# Designing a minibinder for a BRO1 domain-containing protein

The target is a BRO1 domain-containing protein from Heterotrichida, possibly just one domain of it. The site is mostly helical, with aromatic and aliphatic side chains alongside glutamates and lysines.

Target sequence: MDETMNLTDCMRSFEESWFEEFKQEATKGSIEAQITYSQMLLKGIGAGRPNVNLGLQYLRNASRRSAEACLRLGKMYLKGKYVPANITQAYFYLRLATLYRCKCGKFAEEYHAKRVSNVHLCYPTEATELLKLLPNDPQLEQKFKEEFAVWKGN

The starting binder has 93 residues, with four helices and an acidic loop after the first.

Starting sequence: SSLSSSELESLLSDDDDEEDEDDDDYDVEEGKEILKRLFRRNGLDDQFEQAMSIVDALSSTDDPDTQEEIETAFKEEVERTRLAFGRRDFFRR

Every structure and binding effect here is computed rather than measured. Each candidate makes substitutions in the current lead, the best binder so far, and only improvements carry forward.

1. Is L58W/R82A a gain, a loss or neutral for binding? Prediction: A large loss. In the starting binder, Leu58 on helix 3 touches target Cys10, and Arg82 on helix 4 forms a salt bridge with target Glu21. The candidate cannot be placed reliably, so crowding by tryptophan and the missing charge are only possible causes.

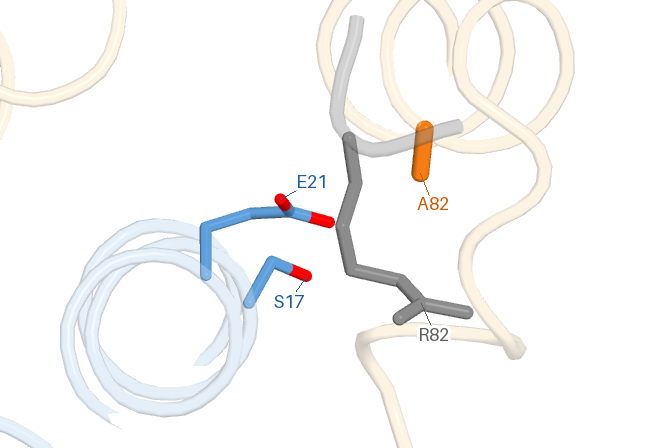
R82A beside target Ser17 and Glu21, with the old side chain gray, the new one orange and target residues blue. Here and below, any dashes link polar atoms that lie close in one sampled model; the text counts only contacts that most of the models share.

2. What does D20E/E71L mean for target engagement? Prediction: Probably much stronger engagement. Binder loop residue Asp20 has no stable partner, whereas the longer glutamate reaches target Lys43 and hydrogen-bonds to target Tyr82. On helix 4, Leu71 trades glutamate's contacts with target Thr4 and Met5 for nonpolar packing against Cys10. The acidic loop also gains two salt bridges. Either substitution could be responsible, and both enter the current lead.

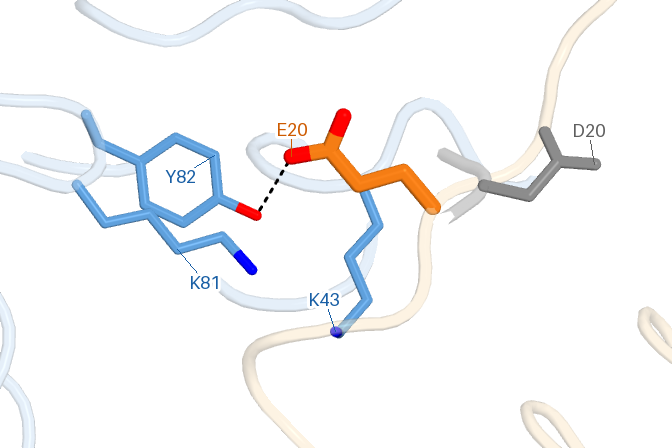
D20E beside target Lys43, Lys81 and Tyr82.

3. D22P/P64E/F85Y: keep or toss, binding-wise? Prediction: Toss; binding worsens. The binder's new loop proline meets target Pro50. On helix 4, position 64 stays off the target, and Tyr85 retains phenylalanine's partners. Binder Leu3 loses target Val116, but the contacts offer no clear explanation.

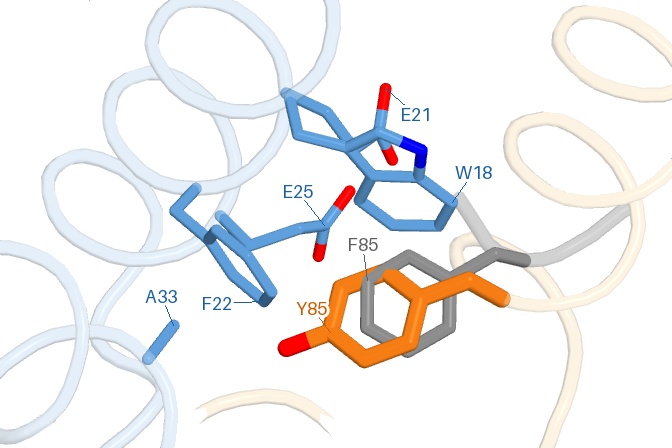
F85Y beside target Trp18, Glu21, Phe22 and Glu25.

4. Would F85K/R93S hurt how this binder sticks to the target? Prediction: Yes, badly. Binder Phe85 lies against target Trp18 and Phe22, while terminal Arg93 has no lasting contact. No reliable bound arrangement emerges. Lysine plausibly makes a poor replacement for a ring on this aromatic patch, despite the nearby glutamates, though its effect is not isolated.

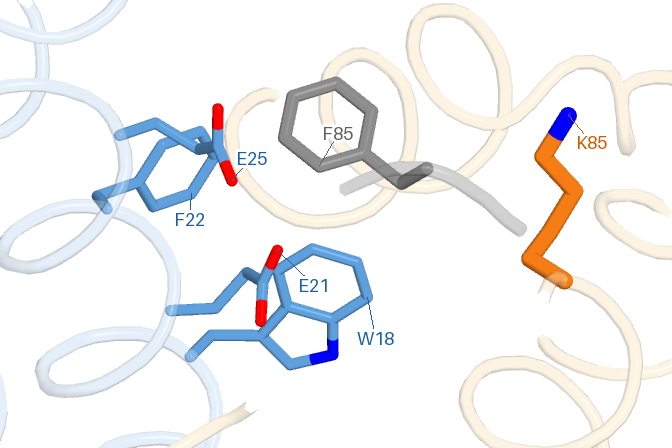
F85K beside target Trp18, Glu21, Phe22 and Glu25.

5. Does L35A/F39L/V55L count as a binding gain, a loss or neutral? Prediction: Neutral. On binder helix 2, Ala35 touches target Trp18 in place of Phe14 and Glu15, while Leu39 preserves contact with Phe14 and Trp18. On helix 3, Leu55 adds target Met11 to Leu7 and Cys10. This nonpolar surface seems to tolerate some repacking.

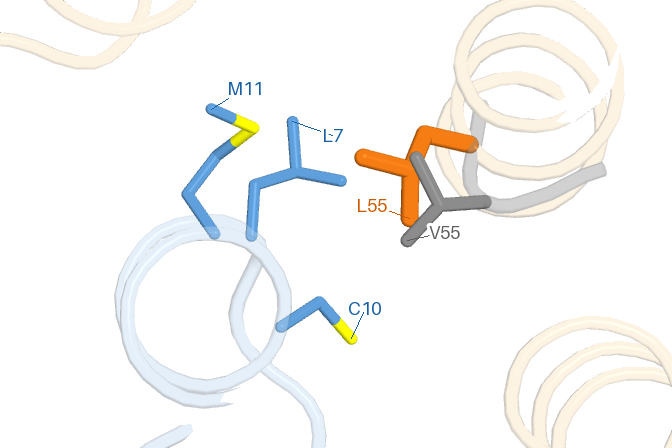
V55L beside target Leu7, Cys10 and Met11.

6. How does L12A/R92K affect target engagement? Prediction: Probably weaker engagement. Leu12 on binder helix 1 spans target Lys75, Leu78, Lys79 and Leu133, but alanine reaches only Lys75. Binder tail position 92 has no steady partner either way. Lost packing around helix 1 is a reasonable explanation, since even lysines offer leucine a greasy stretch of side chain.

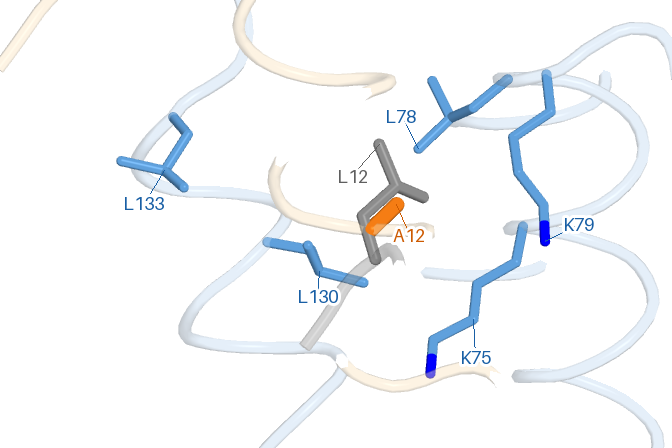
L12A beside target Lys75, Leu78, Lys79 and Leu133.

7. Keep or toss G31N/R82K, as far as binding goes? Prediction: Keep; binding improves. Gly31 on binder helix 2 only grazes target Glu15, whereas asparagine hydrogen-bonds to it and also meets Ile45. Binder Lys82 loses arginine's salt bridge but still hydrogen-bonds to target Ser17 and rests against Trp18 and Glu21. The added amide may explain the gain, though the two substitutions join the current lead untested separately.

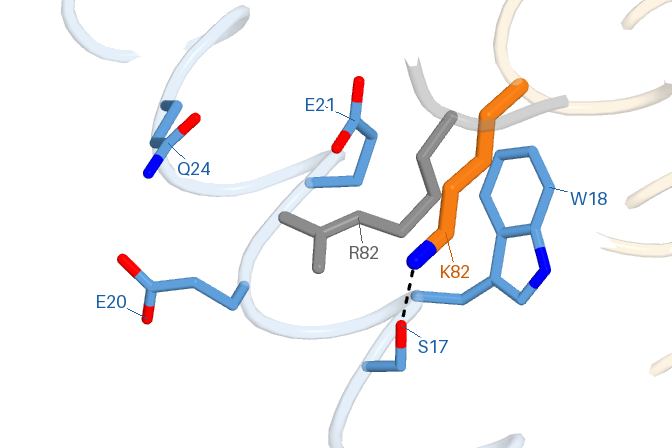
R82K beside target Ser17, Trp18 and Glu21.

8. Would F85Y/R92K weaken the binder's hold? Prediction: No, likely no real effect. Binder Tyr85 covers target Trp18, Glu21, Phe22 and Glu25 just as phenylalanine does, and tail position 92 still only brushes target Glu32. The ring appears to matter more than the added hydroxyl.

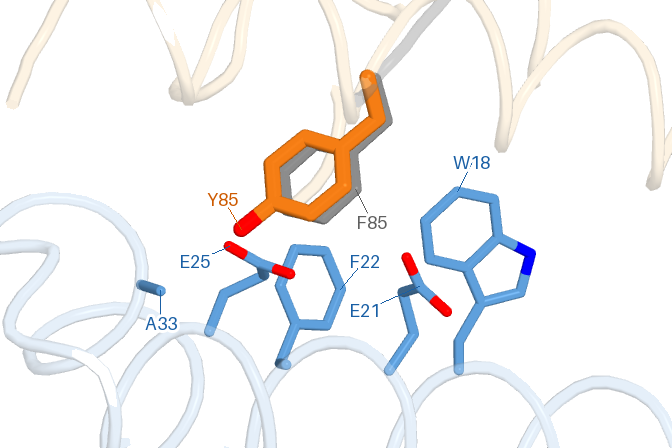
F85Y beside target Trp18, Glu21, Phe22 and Glu25.

9. Gain, loss or neutral: where does V28I/R37N/K75L leave binding? Prediction: Neutral. On binder helix 2, Ile28 keeps valine's contacts with target Leu7 and Thr8, and Asn37 gives up only a marginal touch on target Tyr111. Position 75 on binder helix 4 stays out of the interface, so the target sees little difference.

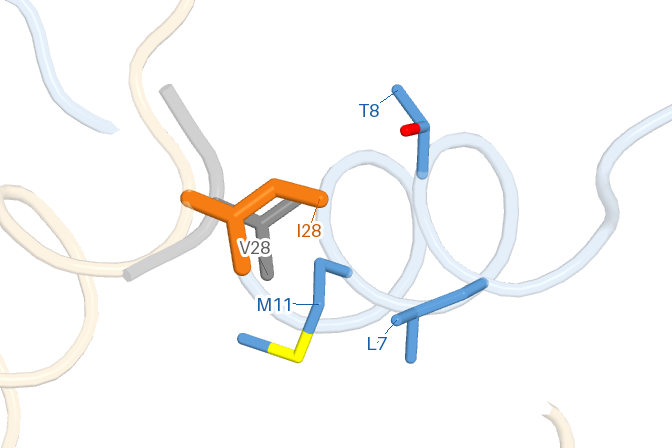
V28I beside target Leu7, Thr8 and Met11.

10. What is the consequence of E20D/Y26L/R41I for engagement? Prediction: Probably weaker engagement. In the binder loop, Leu26 loses tyrosine's hydrogen bonds to target Glu15 and the Arg12 backbone, while position 20 has no stable contact before or after. On helix 2, Ile41 cannot reproduce arginine's salt bridges to target Glu32 and Glu68 or its hydrogen bond to Thr36. The binder shifts, perhaps because these polar anchors are gone.

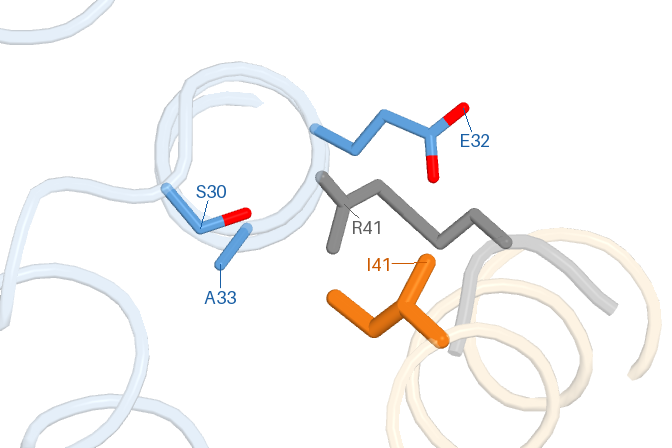
R41I beside target Ser30, Glu32 and Ala33.

11. For binding, is L12I/M52L one to keep or toss? Prediction: Toss; binding worsens sharply. Binder Ile12 exchanges target Lys75 for Leu130. On helix 3, Leu52 retains target Met11 but loses methionine's contact with Phe14. Altered branching and shorter reach may matter, although such modest contact changes hardly explain so large a drop.

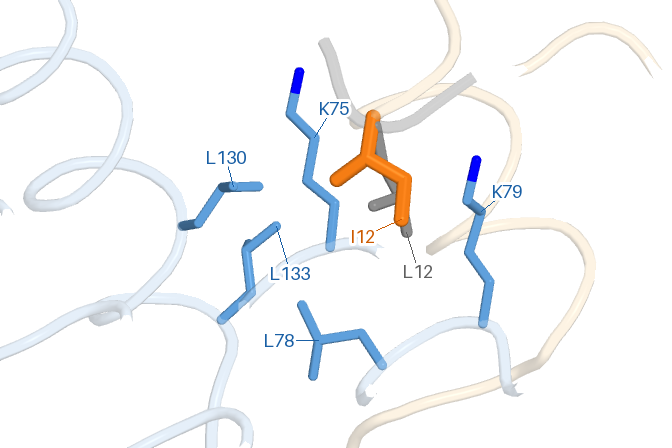
L12I beside target Lys75, Leu78, Lys79 and Leu130.

12. Would L8T/T81V hurt the binder's grip? Prediction: Yes, it is expected to hurt. On binder helix 1, the smaller, polar Thr8 keeps target Leu133 but loses Glu129. On helix 4, Val81 meets target Trp18 as threonine does. The binder shifts and its Leu12 leaves target Lys75 and Leu78, suggesting that helix 1 sits less well.

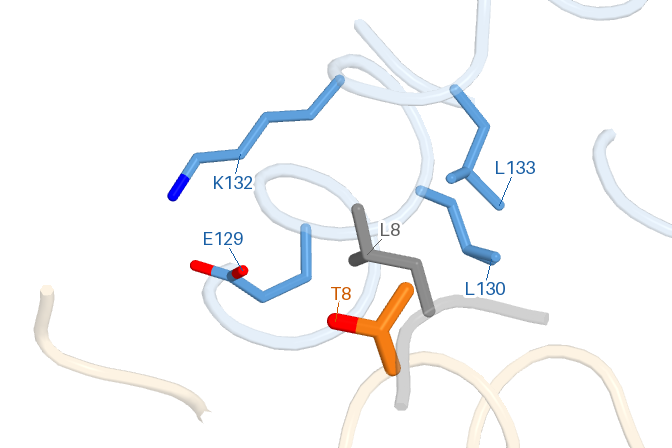
L8T beside target Glu129 and Leu133.

13. Is V55Y/K82G/R93N a gain, a loss or neutral for binding? Prediction: A large loss. The bulky binder Tyr55 swaps target Cys10 for Met11, Gly82 loses all of lysine's contacts, and Asn93 drops a salt bridge that the current lead makes with target Glu25. The binder moves, taking its Leu35 and Phe39 off target Phe14. Crowding, lost polar contacts and glycine's tendency to loosen helices could all contribute.

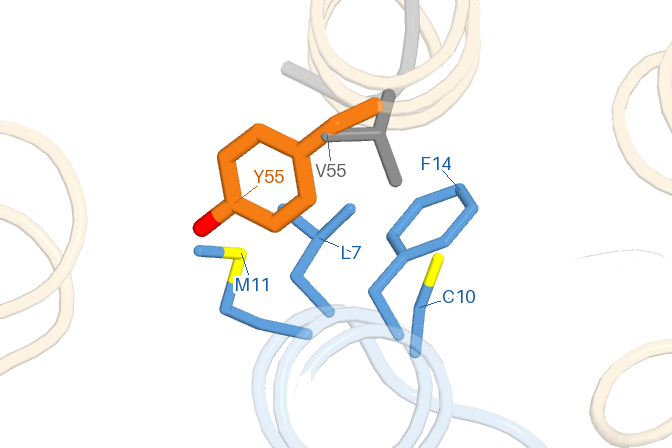
V55Y beside target Leu7, Cys10, Met11 and Phe14.

14. What does D14G/N42Y/Q67S do to engagement? Prediction: Probably stronger engagement. On binder helix 2, Tyr42 preserves asparagine's contact with target Phe22 and hydrogen bond to Thr36. It adds packing against target Glu32 and Thr36, plus a hydrogen bond to the Glu32 backbone. The binder's loop Gly14 has no steady partner, and Ser67 on helix 4 merely skims target Thr4. A ring with a polar tip seems to suit this mixed surface, though new contacts from the acidic loop may also help. All three enter the current lead.

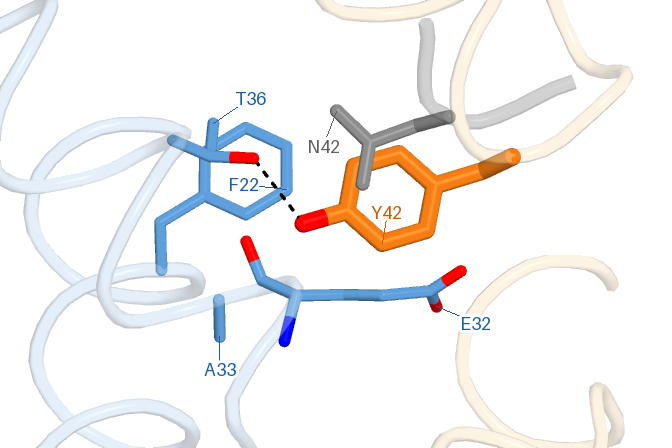
N42Y beside target Phe22, Glu32 and Thr36.

15. F74L/K82D: keep or toss for binding? Prediction: Toss; binding gets much worse. On binder helix 4, Phe74 rests against target Phe14, and Lys82 against target Trp18 and Glu21. The candidate has no dependable placement. Aspartate may repel that glutamate, and leucine may fill the aromatic contact poorly.

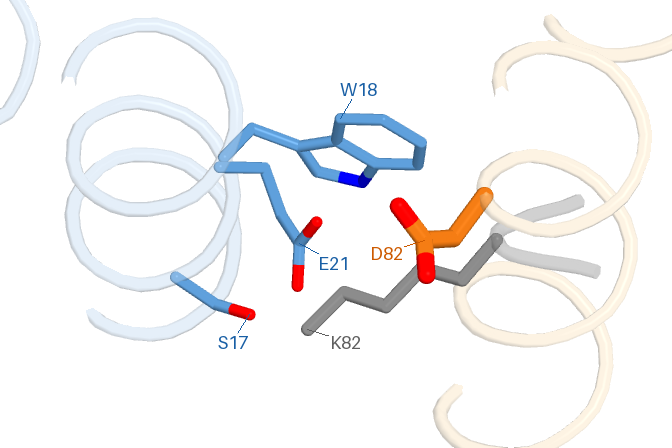
K82D beside target Ser17, Trp18 and Glu21.

16. Would S59E/F85Y hurt how well the binder sticks? Prediction: No, likely little change. On binder helix 3, Glu59 leans more fully on target Leu7 than serine does. Binder Tyr85 retains the aromatic contacts and adds target Glu21. These extra contacts bring no clear benefit, so the current lead stays.

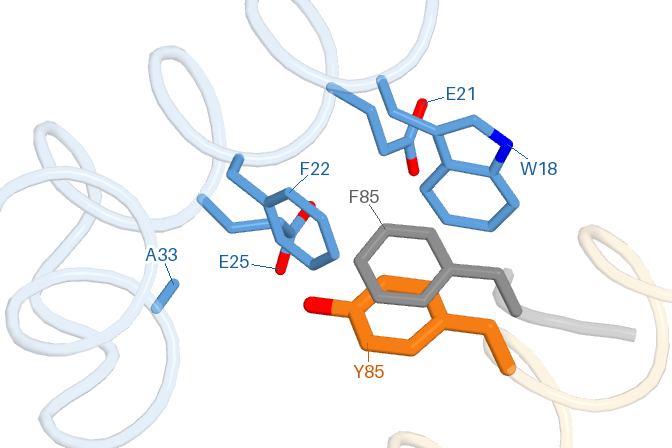
F85Y beside target Trp18, Glu21, Phe22 and Glu25.

The best design is candidate 14, which carries D14G/D20E/G31N/N42Y/Q67S/E71L/R82K. It is predicted to bind far better than the starting design, with a confidently modelled interface.

Final sequence: SSLSSSELESLLSGDDDEEEEDDDDYDVEENKEILKRLFRRYGLDDQFEQAMSIVDALSSTDDPDTSEEILTAFKEEVERTKLAFGRRDFFRR

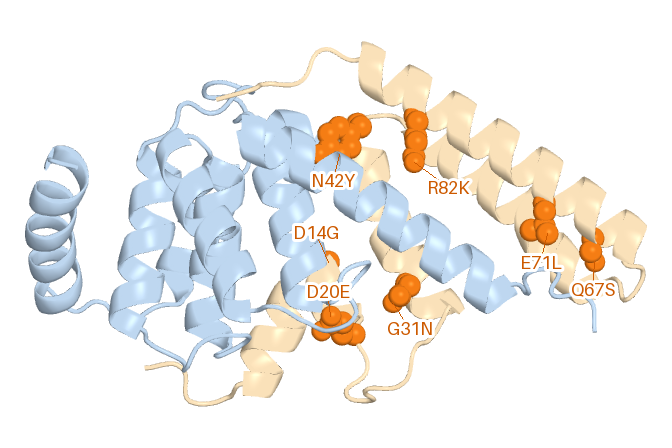
The final complex, with the target pale blue, the binder pale orange and side chains that differ from the start as orange spheres.

The predictions favor a hydrophobic binder face over target Leu7, Cys10, Met11, Phe14, Trp18 and Phe22. Binder Leu35, Phe39, Met52, Val55 and Phe74 supply much of it, together with an aromatic ring at 85. Binder leucines 8 and 12 cover a second patch around target Lys75, Leu78 and Lys79.

Around that core, the favored binders offer hydrogen bonds from Tyr26, Asn31 and Tyr42, long positive side chains at 41 and 82 near target glutamates, and an acidic loop facing target lysines and Arg72. Binder Glu20 and Leu71 arrive together in the largest predicted gain.

Because substitutions always come in groups, the warnings are inferences. The predictions disfavor tiny or acidic residues at binder position 82, lysine at 85, bulky rings at 55 or 58, nonpolar replacements at 26 and 41, and shrinking or reshaping the side chains at 8, 12, 52 and 74.